# Editing an antibody Fv against a polyhydroxyalkanoic acid synthase

The binder covers a largely hydrophobic, helical surface with polar edges on polyhydroxyalkanoic acid synthase from Corallincola. Every structure and outcome here is a computational prediction, not a measurement.

Target, possibly one domain of the enzyme: MAAILLVRAHDLGHDKVRELSEKVADKLAEKYGIEWQWQEELLIFTHDGGADGHLRPTEHQLEISIKLGFMLSLFKDSIETSINEQLDRLLS

Starting Fv: VH: QVQLVESGGGLIQPGGSLRLSCAVSGFSISTAYNTWVRQAPGKGLEWVSVIFLSFPPNYADSVVGRFTISRDNSKNTLYLQMNSLRAEDTAVYYCASMVFDEEEETLDDYWGQGTLVTVSS VL: DIQMTQSPSTLSASVGDRVTITCRASQSIGTSLAWYQQKPGKAPKLLIYDASTLLSGVPSRFSGSGSGTEFTLTISSLQPDDFATYYCQQYFIFPISTFGQGTKVDIK

Folding the sequences together gives this model.
Amino acid sequence: MAAILLVRAHDLGHDKVRELSEKVADKLAEKYGIEWQWQEELLIFTHDGGADGHLRPTEHQLEISIKLGFMLSLFKDSIETSINEQLDRLLS
Amino acid sequence: QVQLVESGGGLIQPGGSLRLSCAVSGFSISTAYNTWVRQAPGKGLEWVSVIFLSFPPNYADSVVGRFTISRDNSKNTLYLQMNSLRAEDTAVYYCASMVFDEEEETLDDYWGQGTLVTVSS
Amino acid sequence: DIQMTQSPSTLSASVGDRVTITCRASQSIGTSLAWYQQKPGKAPKLLIYDASTLLSGVPSRFSGSGSGTEFTLTISSLQPDDFATYYCQQYFIFPISTFGQGTKVDIK
Repeated sequence: MAAILLVRAHDLGHDKVRELSEKVADKLAEKYGIEWQWQEELLIFTHDGGADGHLRPTEHQLEISIKLGFMLSLFKDSIETSINEQLDRLLS
Repeated sequence: QVQLVESGGGLIQPGGSLRLSCAVSGFSISTAYNTWVRQAPGKGLEWVSVIFLSFPPNYADSVVGRFTISRDNSKNTLYLQMNSLRAEDTAVYYCASMVFDEEEETLDDYWGQGTLVTVSS
Repeated sequence: DIQMTQSPSTLSASVGDRVTITCRASQSIGTSLAWYQQKPGKAPKLLIYDASTLLSGVPSRFSGSGSGTEFTLTISSLQPDDFATYYCQQYFIFPISTFGQGTKVDIK
């Protein structure tokens, strides 16, 4: 199974990075049709194509972890690039 | 045992509409990576559209806004609605699916025989 | 907007020859590249994905290599059954893809 793990530093503080996490999740929902919800400190998301993951916002970092099923793993590089571009845009 | 059969091609005037069908047997389209690919006479392959799981469908720039891919999982059939047809849409249209076989851990690639669409005045 | 350029456009080779076909991408696509074979009057057939992974049932004389912007398909010893047109396809930008223009292999 392929995995995507991204960690980004930030100076936004806890409340702002949680809002950012929701904006990232909303962009992924719009582009890829994911479903997401908060579960404690984690924003959990799933897709019926055999992918699941989470965003873990902390005071100084935003961590994104995604596990991909076989068919989606064929597109791992594209998916990772798209997420990085969204992070670049939203954290700038 | 696996079979993809395209139908719905024919001769149409520019500006007209056609709906292509791809009847599939031997695997479920609900989880397959399903595409339409076209080939103009004597030319190369051109990817047209894709529908895969619950991802939003997607289209080549040359057809976006005019073509719509869809599927009916209960009939195991893919469709391509083609509106505002142009001469450059003249091609053989193939449906094609990629399927991961979990038992054999292999990727399978299946294509139909193609259906000809001719757009001419 | 990823353009895929194949070379050569056509080639002639004898049975037993080593044949190499090149595909160049206009930007890096990692290993998100597939190779297809198409015989006249037939639908295409996938040979290789992820740049170098052969599909089950594809003869071992076919191999793929490369990453980034330059990729090759090699037929180590050309057979009569290999007379066909070969296409590369990038699938780096999910969920879309782009084919190269094709390379026709004539057996002479």

Numbering is sequential along each chain. Binder residues carry VH or VL, and unlabelled residues belong to the target. Each trial edits the incumbent, the best design so far, and is compared with it.

## Trial 1: VH F100L/VL Y49M

VH F100, in CDR-H3, rests against F70 and M71, while framework residue VL Y49 touches F70 and L74. Would these edits strengthen binding?

Result: No, predicted binding stays about the same, and the incumbent stands. The pose shifts, with VH L100 only grazing D48 and VL M49 keeping F70. The contacts don't explain why the losses cost so little.

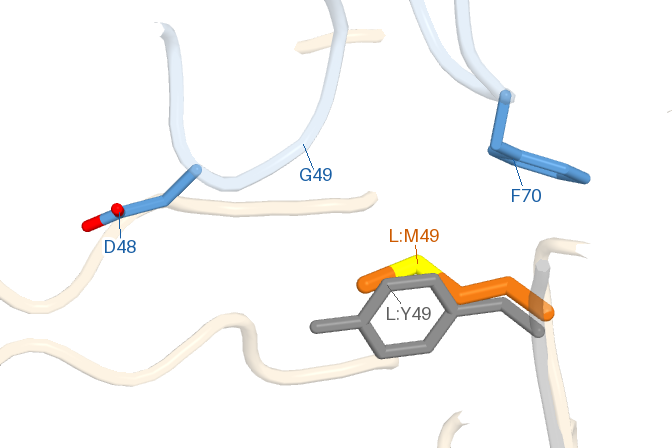
VL Y49M near D48, G49 and F70, old binder overlaid on the new pose (old side chain gray, new orange, target blue). The close-ups each come from a single predicted structure, whose polar contacts are dashed; a bond that most other predictions lack is treated as absent in the text.

## Trial 2: VH F55L/P56F

In CDR-H2, VH F55 touches Y32, H47 and L72, and VH P56 touches Y32. Does this variant enhance binding?

Result: No, modelled binding is essentially unaltered, so neither edit is kept. VH L55 retains only Y32, while VH F56 reaches E30 and K31, possibly compensating.

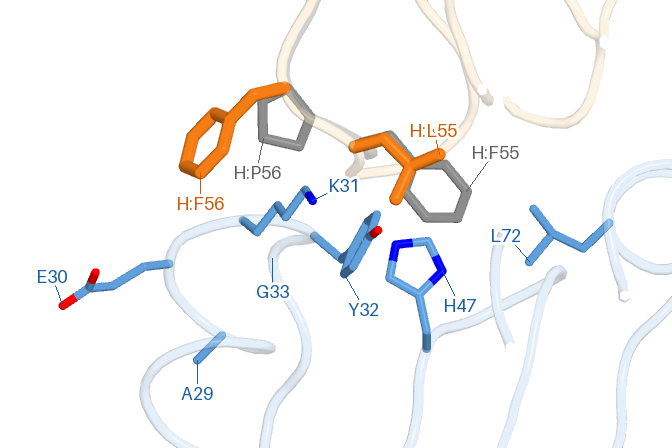
VH F55L/P56F near E30, K31, Y32, H47 and L72.

## Trial 3: VL G30R/Y91L

VL G30, in CDR-L1, grazes D77, and VL Y91, in CDR-L3, lies against L74 and F75. Is it true that these edits would impair recognition?

Result: Not true; predicted recognition stays steady, and the incumbent remains. VL R30 forms a salt bridge with D77, but VL L91 loses L74 and CDR-H2 loses contacts with D48 and G49. Gains and losses may cancel.

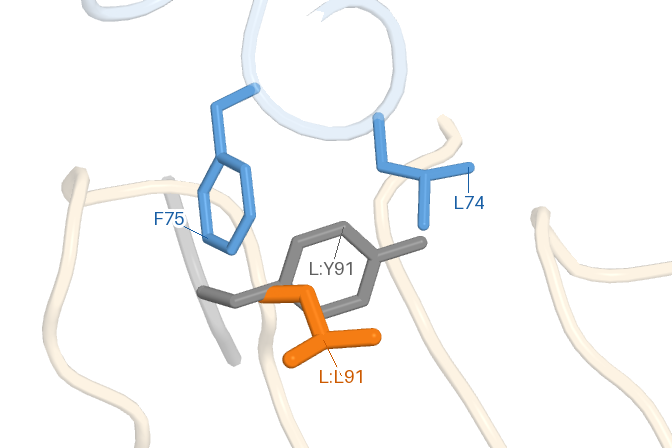
VL Y91L beside L74 and F75.

## Trial 4: VH F55Y/VL I93V

VH F55 sits among Y32, H47 and L72, while VL I93, in CDR-L3, brushes S78. Is there any binding benefit from these edits?

Result: No predicted benefit or harm, and neither is kept. Both new residues repeat the old contacts, as might be expected from adding a hydroxyl and trimming a peripheral carbon.

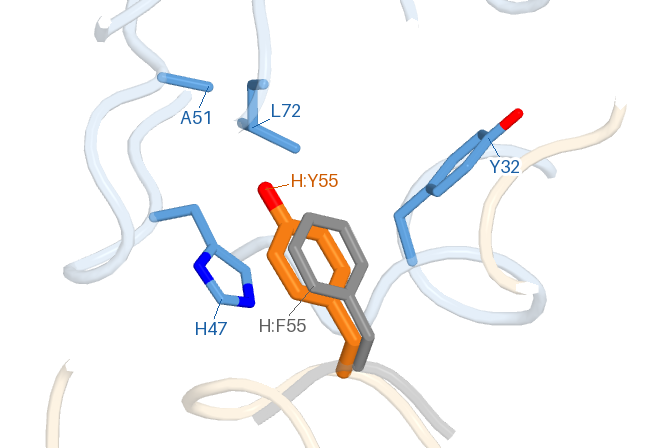
VH F55Y among Y32, H47 and L72.

## Trial 5: VH F55H/VL G30S

The ring of VH F55 meets Y32, H47 and L72, and VL G30 hardly reaches D77. With these polar replacements, would binding get stronger?

Result: No, it is expected to stay about the same, leaving the incumbent in place. VH H55 hydrogen-bonds to the Y32 backbone and VL S30 to D77, but contacts with H47 disappear. The new bonds may only repay that loss and the cost of displacing water.

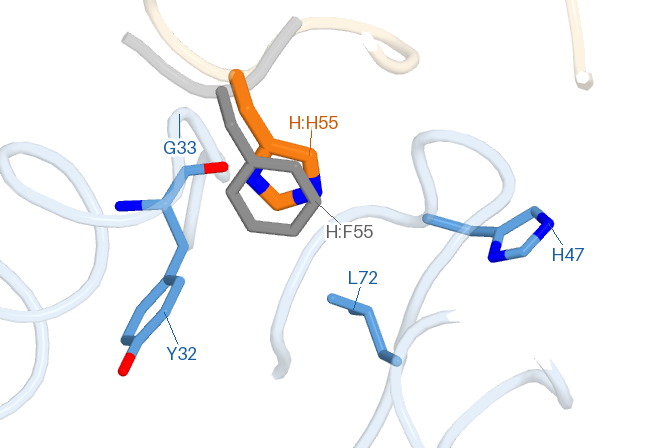
VH F55H with Y32, G33, H47 and L72.

## Trial 6: VH Y33L/L107V

VH Y33, in CDR-H1, leans on M71 and F75, and VH L107, in CDR-H3, on F70 and M71. Do the smaller side chains enhance binding?

Result: No, computed binding hardly changes, and both edits are dropped. VH L33 keeps M71 and VH V107 keeps F70. VL F94 loses Y32 and L72, while VH F52 picks up L72, perhaps a partial offset.

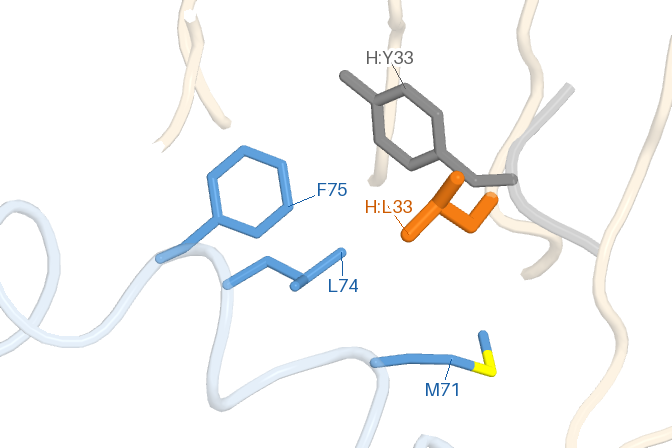
VH Y33L near M71, L74 and F75.

## Trial 7: VH Y33W/VL I93V

VH Y33 contacts M71 and F75, and VL I93 skims S78. Would these edits impair recognition?

Result: No, predicted recognition holds steady, and the incumbent stays. In a different pose, VH W33 touches F70 and M71 and hydrogen-bonds to the M71 backbone, while VL V93 grazes L74. The rearrangement may accommodate the larger ring.

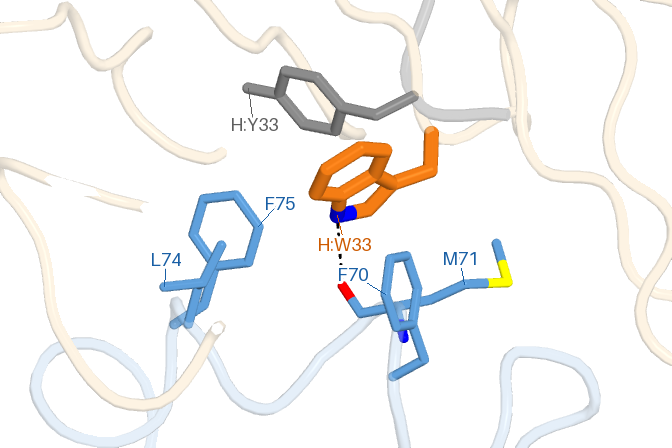
VH Y33W with F70, M71, L74 and F75.

## Trial 8: VH P56K/VL F94G

VH P56 touches Y32. VL F94, in CDR-L3, contacts Y32, L72 and F75, and its backbone hydrogen-bonds to S78. Does binding gain anything from this pair?

Result: No benefit and no harm are predicted, and neither edit carries forward. VH K56 finds no lasting partner, and VL G94 merely brushes S78. The contacts leave this tolerance unexplained.

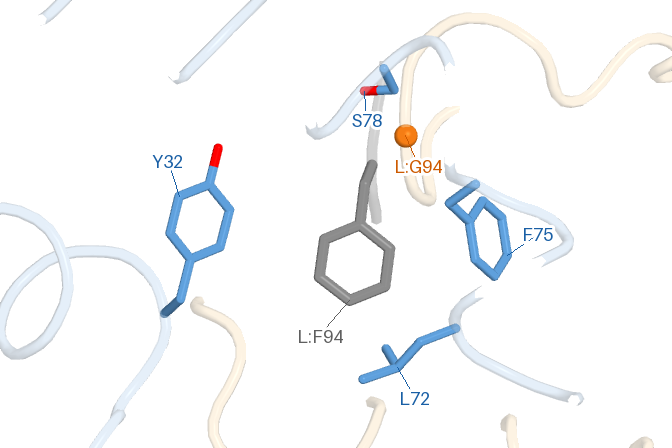
VL F94G near Y32, L72, F75 and S78.

## Trial 9: VL G30F

VL G30 has no side chain and only glancing contact with D77. If the binder carried phenylalanine here, would binding get stronger?

Result: Yes, it is predicted to get stronger, and VL G30F enters the incumbent. The ring lies against D77, probably burying more surface at the interface edge. Arginine and serine also reached D77 without a net gain, but each came with a second edit.

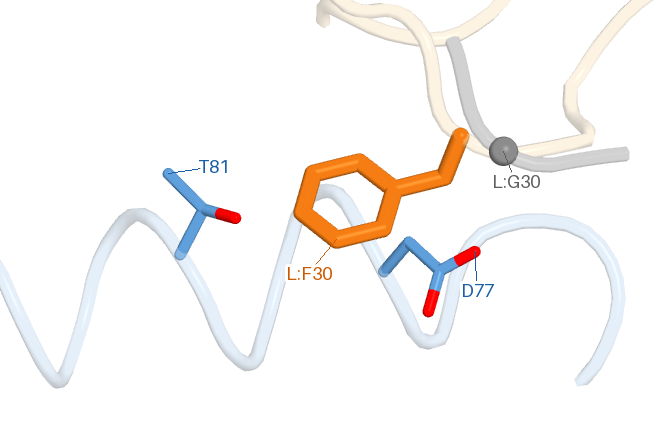
VL G30F beside D77 and T81.

## Trial 10: VL F92L/I93E

VL F92, in CDR-L3, now covers D77, S78 and T81, its backbone hydrogen-bonding to S78, which VL I93 lightly touches. Does this variant enhance binding?

Result: No, it reduces predicted binding and is discarded. The binder adopts another pose, where VL L92 meets A2 and VL E93 has no stable contact. Losing the ring, adding negative charge near D77, or both could be responsible.

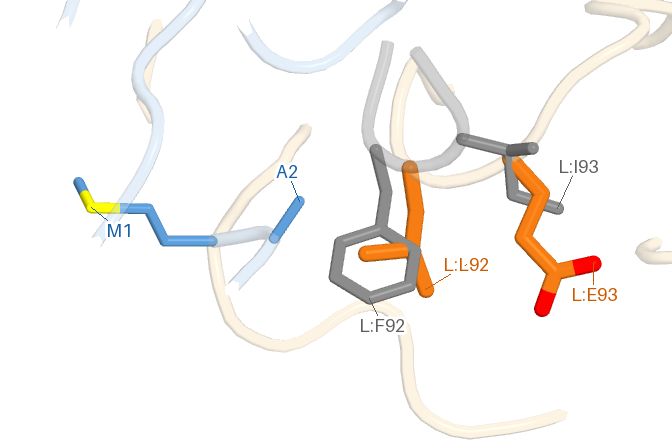
VL F92L/I93E with M1 and A2, old binder overlaid on the new pose.

## Trial 11: VH L53T/M98T

VH L53, in CDR-H2, rests on G49, and VH M98, in CDR-H3, now just skims M71 and L74. Is it true that two threonines would impair recognition?

Result: Not true; modelled recognition stays level, and the incumbent holds. VH T53 touches D48 and G49, VH F52 gains G49, and the VH S54 backbone hydrogen-bonds to D48. VH T98 loses steady contact, which may offset these additions.

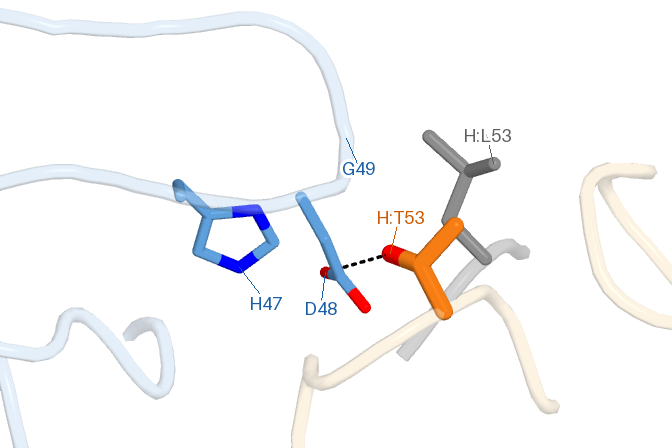
VH L53T beside H47, D48 and G49.

## Trial 12: VH L53T/F100V

VH L53 touches G49, while VH F100 lies against F70 and M71. Any binding benefit from this combination?

Result: Yes, a predicted benefit, and both edits are kept. The contacts gained around D48 and G49 in trial 11 return. VH V100 retains F70 and M71, and VH E102 reaches G69, although VH S54 loses H47 and VH L107 loses its close contact with F70. Both loops may fit better, but neither edit is tested alone.

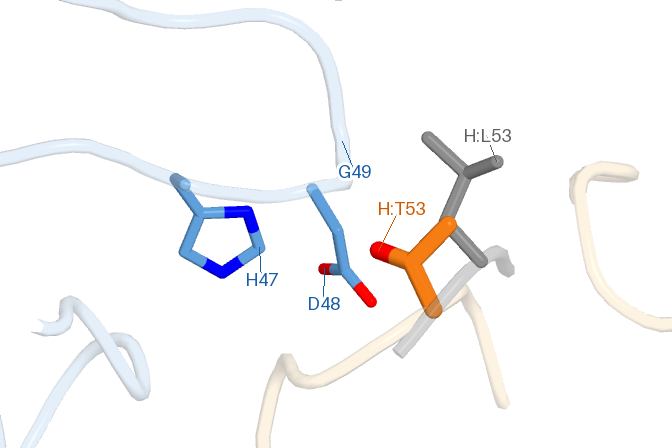
VH L53T with H47, D48 and G49.

## Trial 13: VH Y33L/T106S

VH Y33 still meets M71 and F75, and VH T106, in CDR-H3, grazes F70. With these edits, would binding get stronger?

Result: Yes, computed binding strengthens, and both join the incumbent. VH L33 holds M71 and F75, VH S106 still grazes F70, and VL F94 loses L72. Leucine missed F75 in trial 6, so its surroundings may matter, but the contacts don't explain the gain or show which edit supplies it.

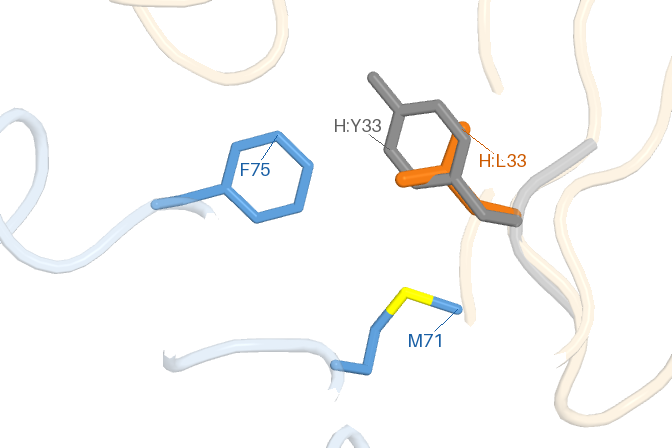
VH Y33L beside M71 and F75.

## Trial 14: VH L33A/VL F94Y

VH L33 contacts M71 and F75. VL F94 touches F75 and hydrogen-bonds to S78 through its backbone. Does this variant enhance binding?

Result: No, predicted binding falls, and the incumbent stays. VH A33 scarcely reaches M71, while VL Y94 keeps F75 but loses the hydrogen bond. Trial 8 tolerated losing that bond, so alanine's short reach is a plausible cause, though the tyrosine may contribute.

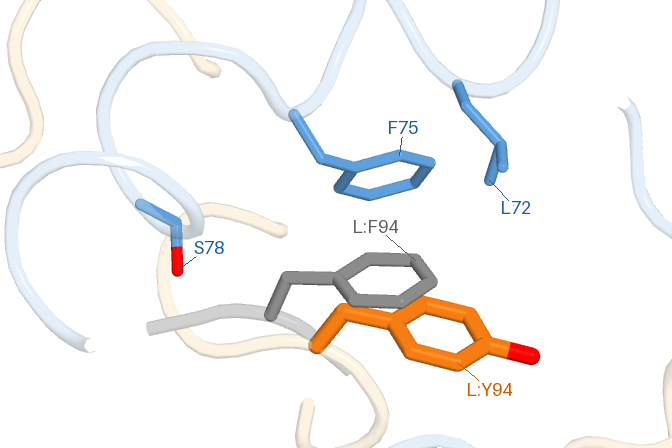
VL F94Y near L72, F75 and S78.

## Trial 15: VH A32S/L107V

VH A32, in CDR-H1, has no regular partner on the target, and VH L107 now only brushes F70 and L74. Would these edits impair recognition?

Result: No, recognition is expected to stay steady, and neither is kept. VH S32 still lacks a partner. VH V107 settles against F70 and VH M98 gains L74 and F75, perhaps balanced by VH L33 losing M71.

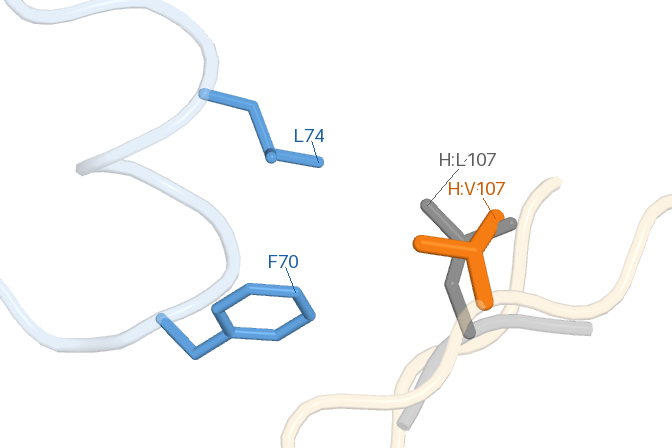
VH L107V near F70 and L74.

## The design with VH Y33L/L53T/F100V/T106S and VL G30F

The best design is the incumbent from trial 13. It is predicted to bind far better than the start, and its interface is modelled with confidence.

Final Fv: VH: QVQLVESGGGLIQPGGSLRLSCAVSGFSISTALNTWVRQAPGKGLEWVSVIFTSFPPNYADSVVGRFTISRDNSKNTLYLQMNSLRAEDTAVYYCASMVVDEEEESLDDYWGQGTLVTVSS VL: DIQMTQSPSTLSASVGDRVTITCRASQSIFTSLAWYQQKPGKAPKLLIYDASTLLSGVPSRFSGSGSGTEFTLTISSLQPDDFATYYCQQYFIFPISTFGQGTKVDIK

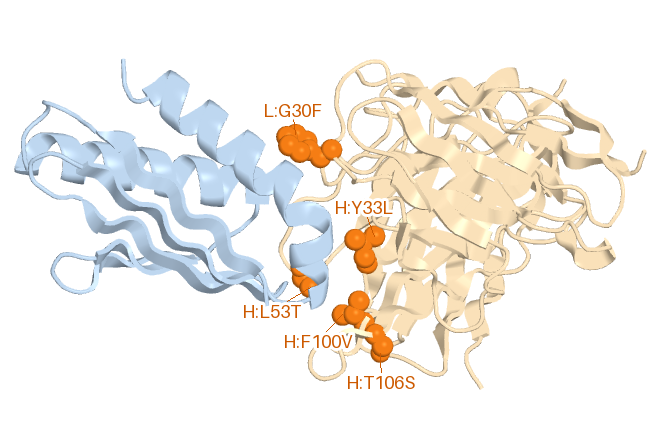
The final complex, target pale blue and binder pale orange, with side chains that differ from the start as orange spheres.

## What this target wants

The predictions favor hydrophobic cover for F70, M71, L72, L74 and F75. Aliphatic side chains supply it at VH L33, VH M98 and VH V100, and aromatic rings at VH F52, VH F55, VL Y49, VL Y91 and VL F94. Several of these positions tolerate substitution.

Along the helix at D77, S78 and T81, they favor the rings of VL F30 and VL F92, with CDR-L3 backbone hydrogen bonds to S78. At the D48 and G49 loop, they favor small polar residues, VH T53 and VH S54. VH E102 adds hydrogen bonds to the F70 and M71 backbone, and VH E105 to that of M1, though neither position is tested.

The predictions disfavor VL F92L/I93E and VH L33A/VL F94Y. Because these edits come in pairs, the cautious reading is to keep phenylalanine at VL 92 and VL 94, retain at least leucine's bulk at VH 33, and avoid negative charge at VL 93.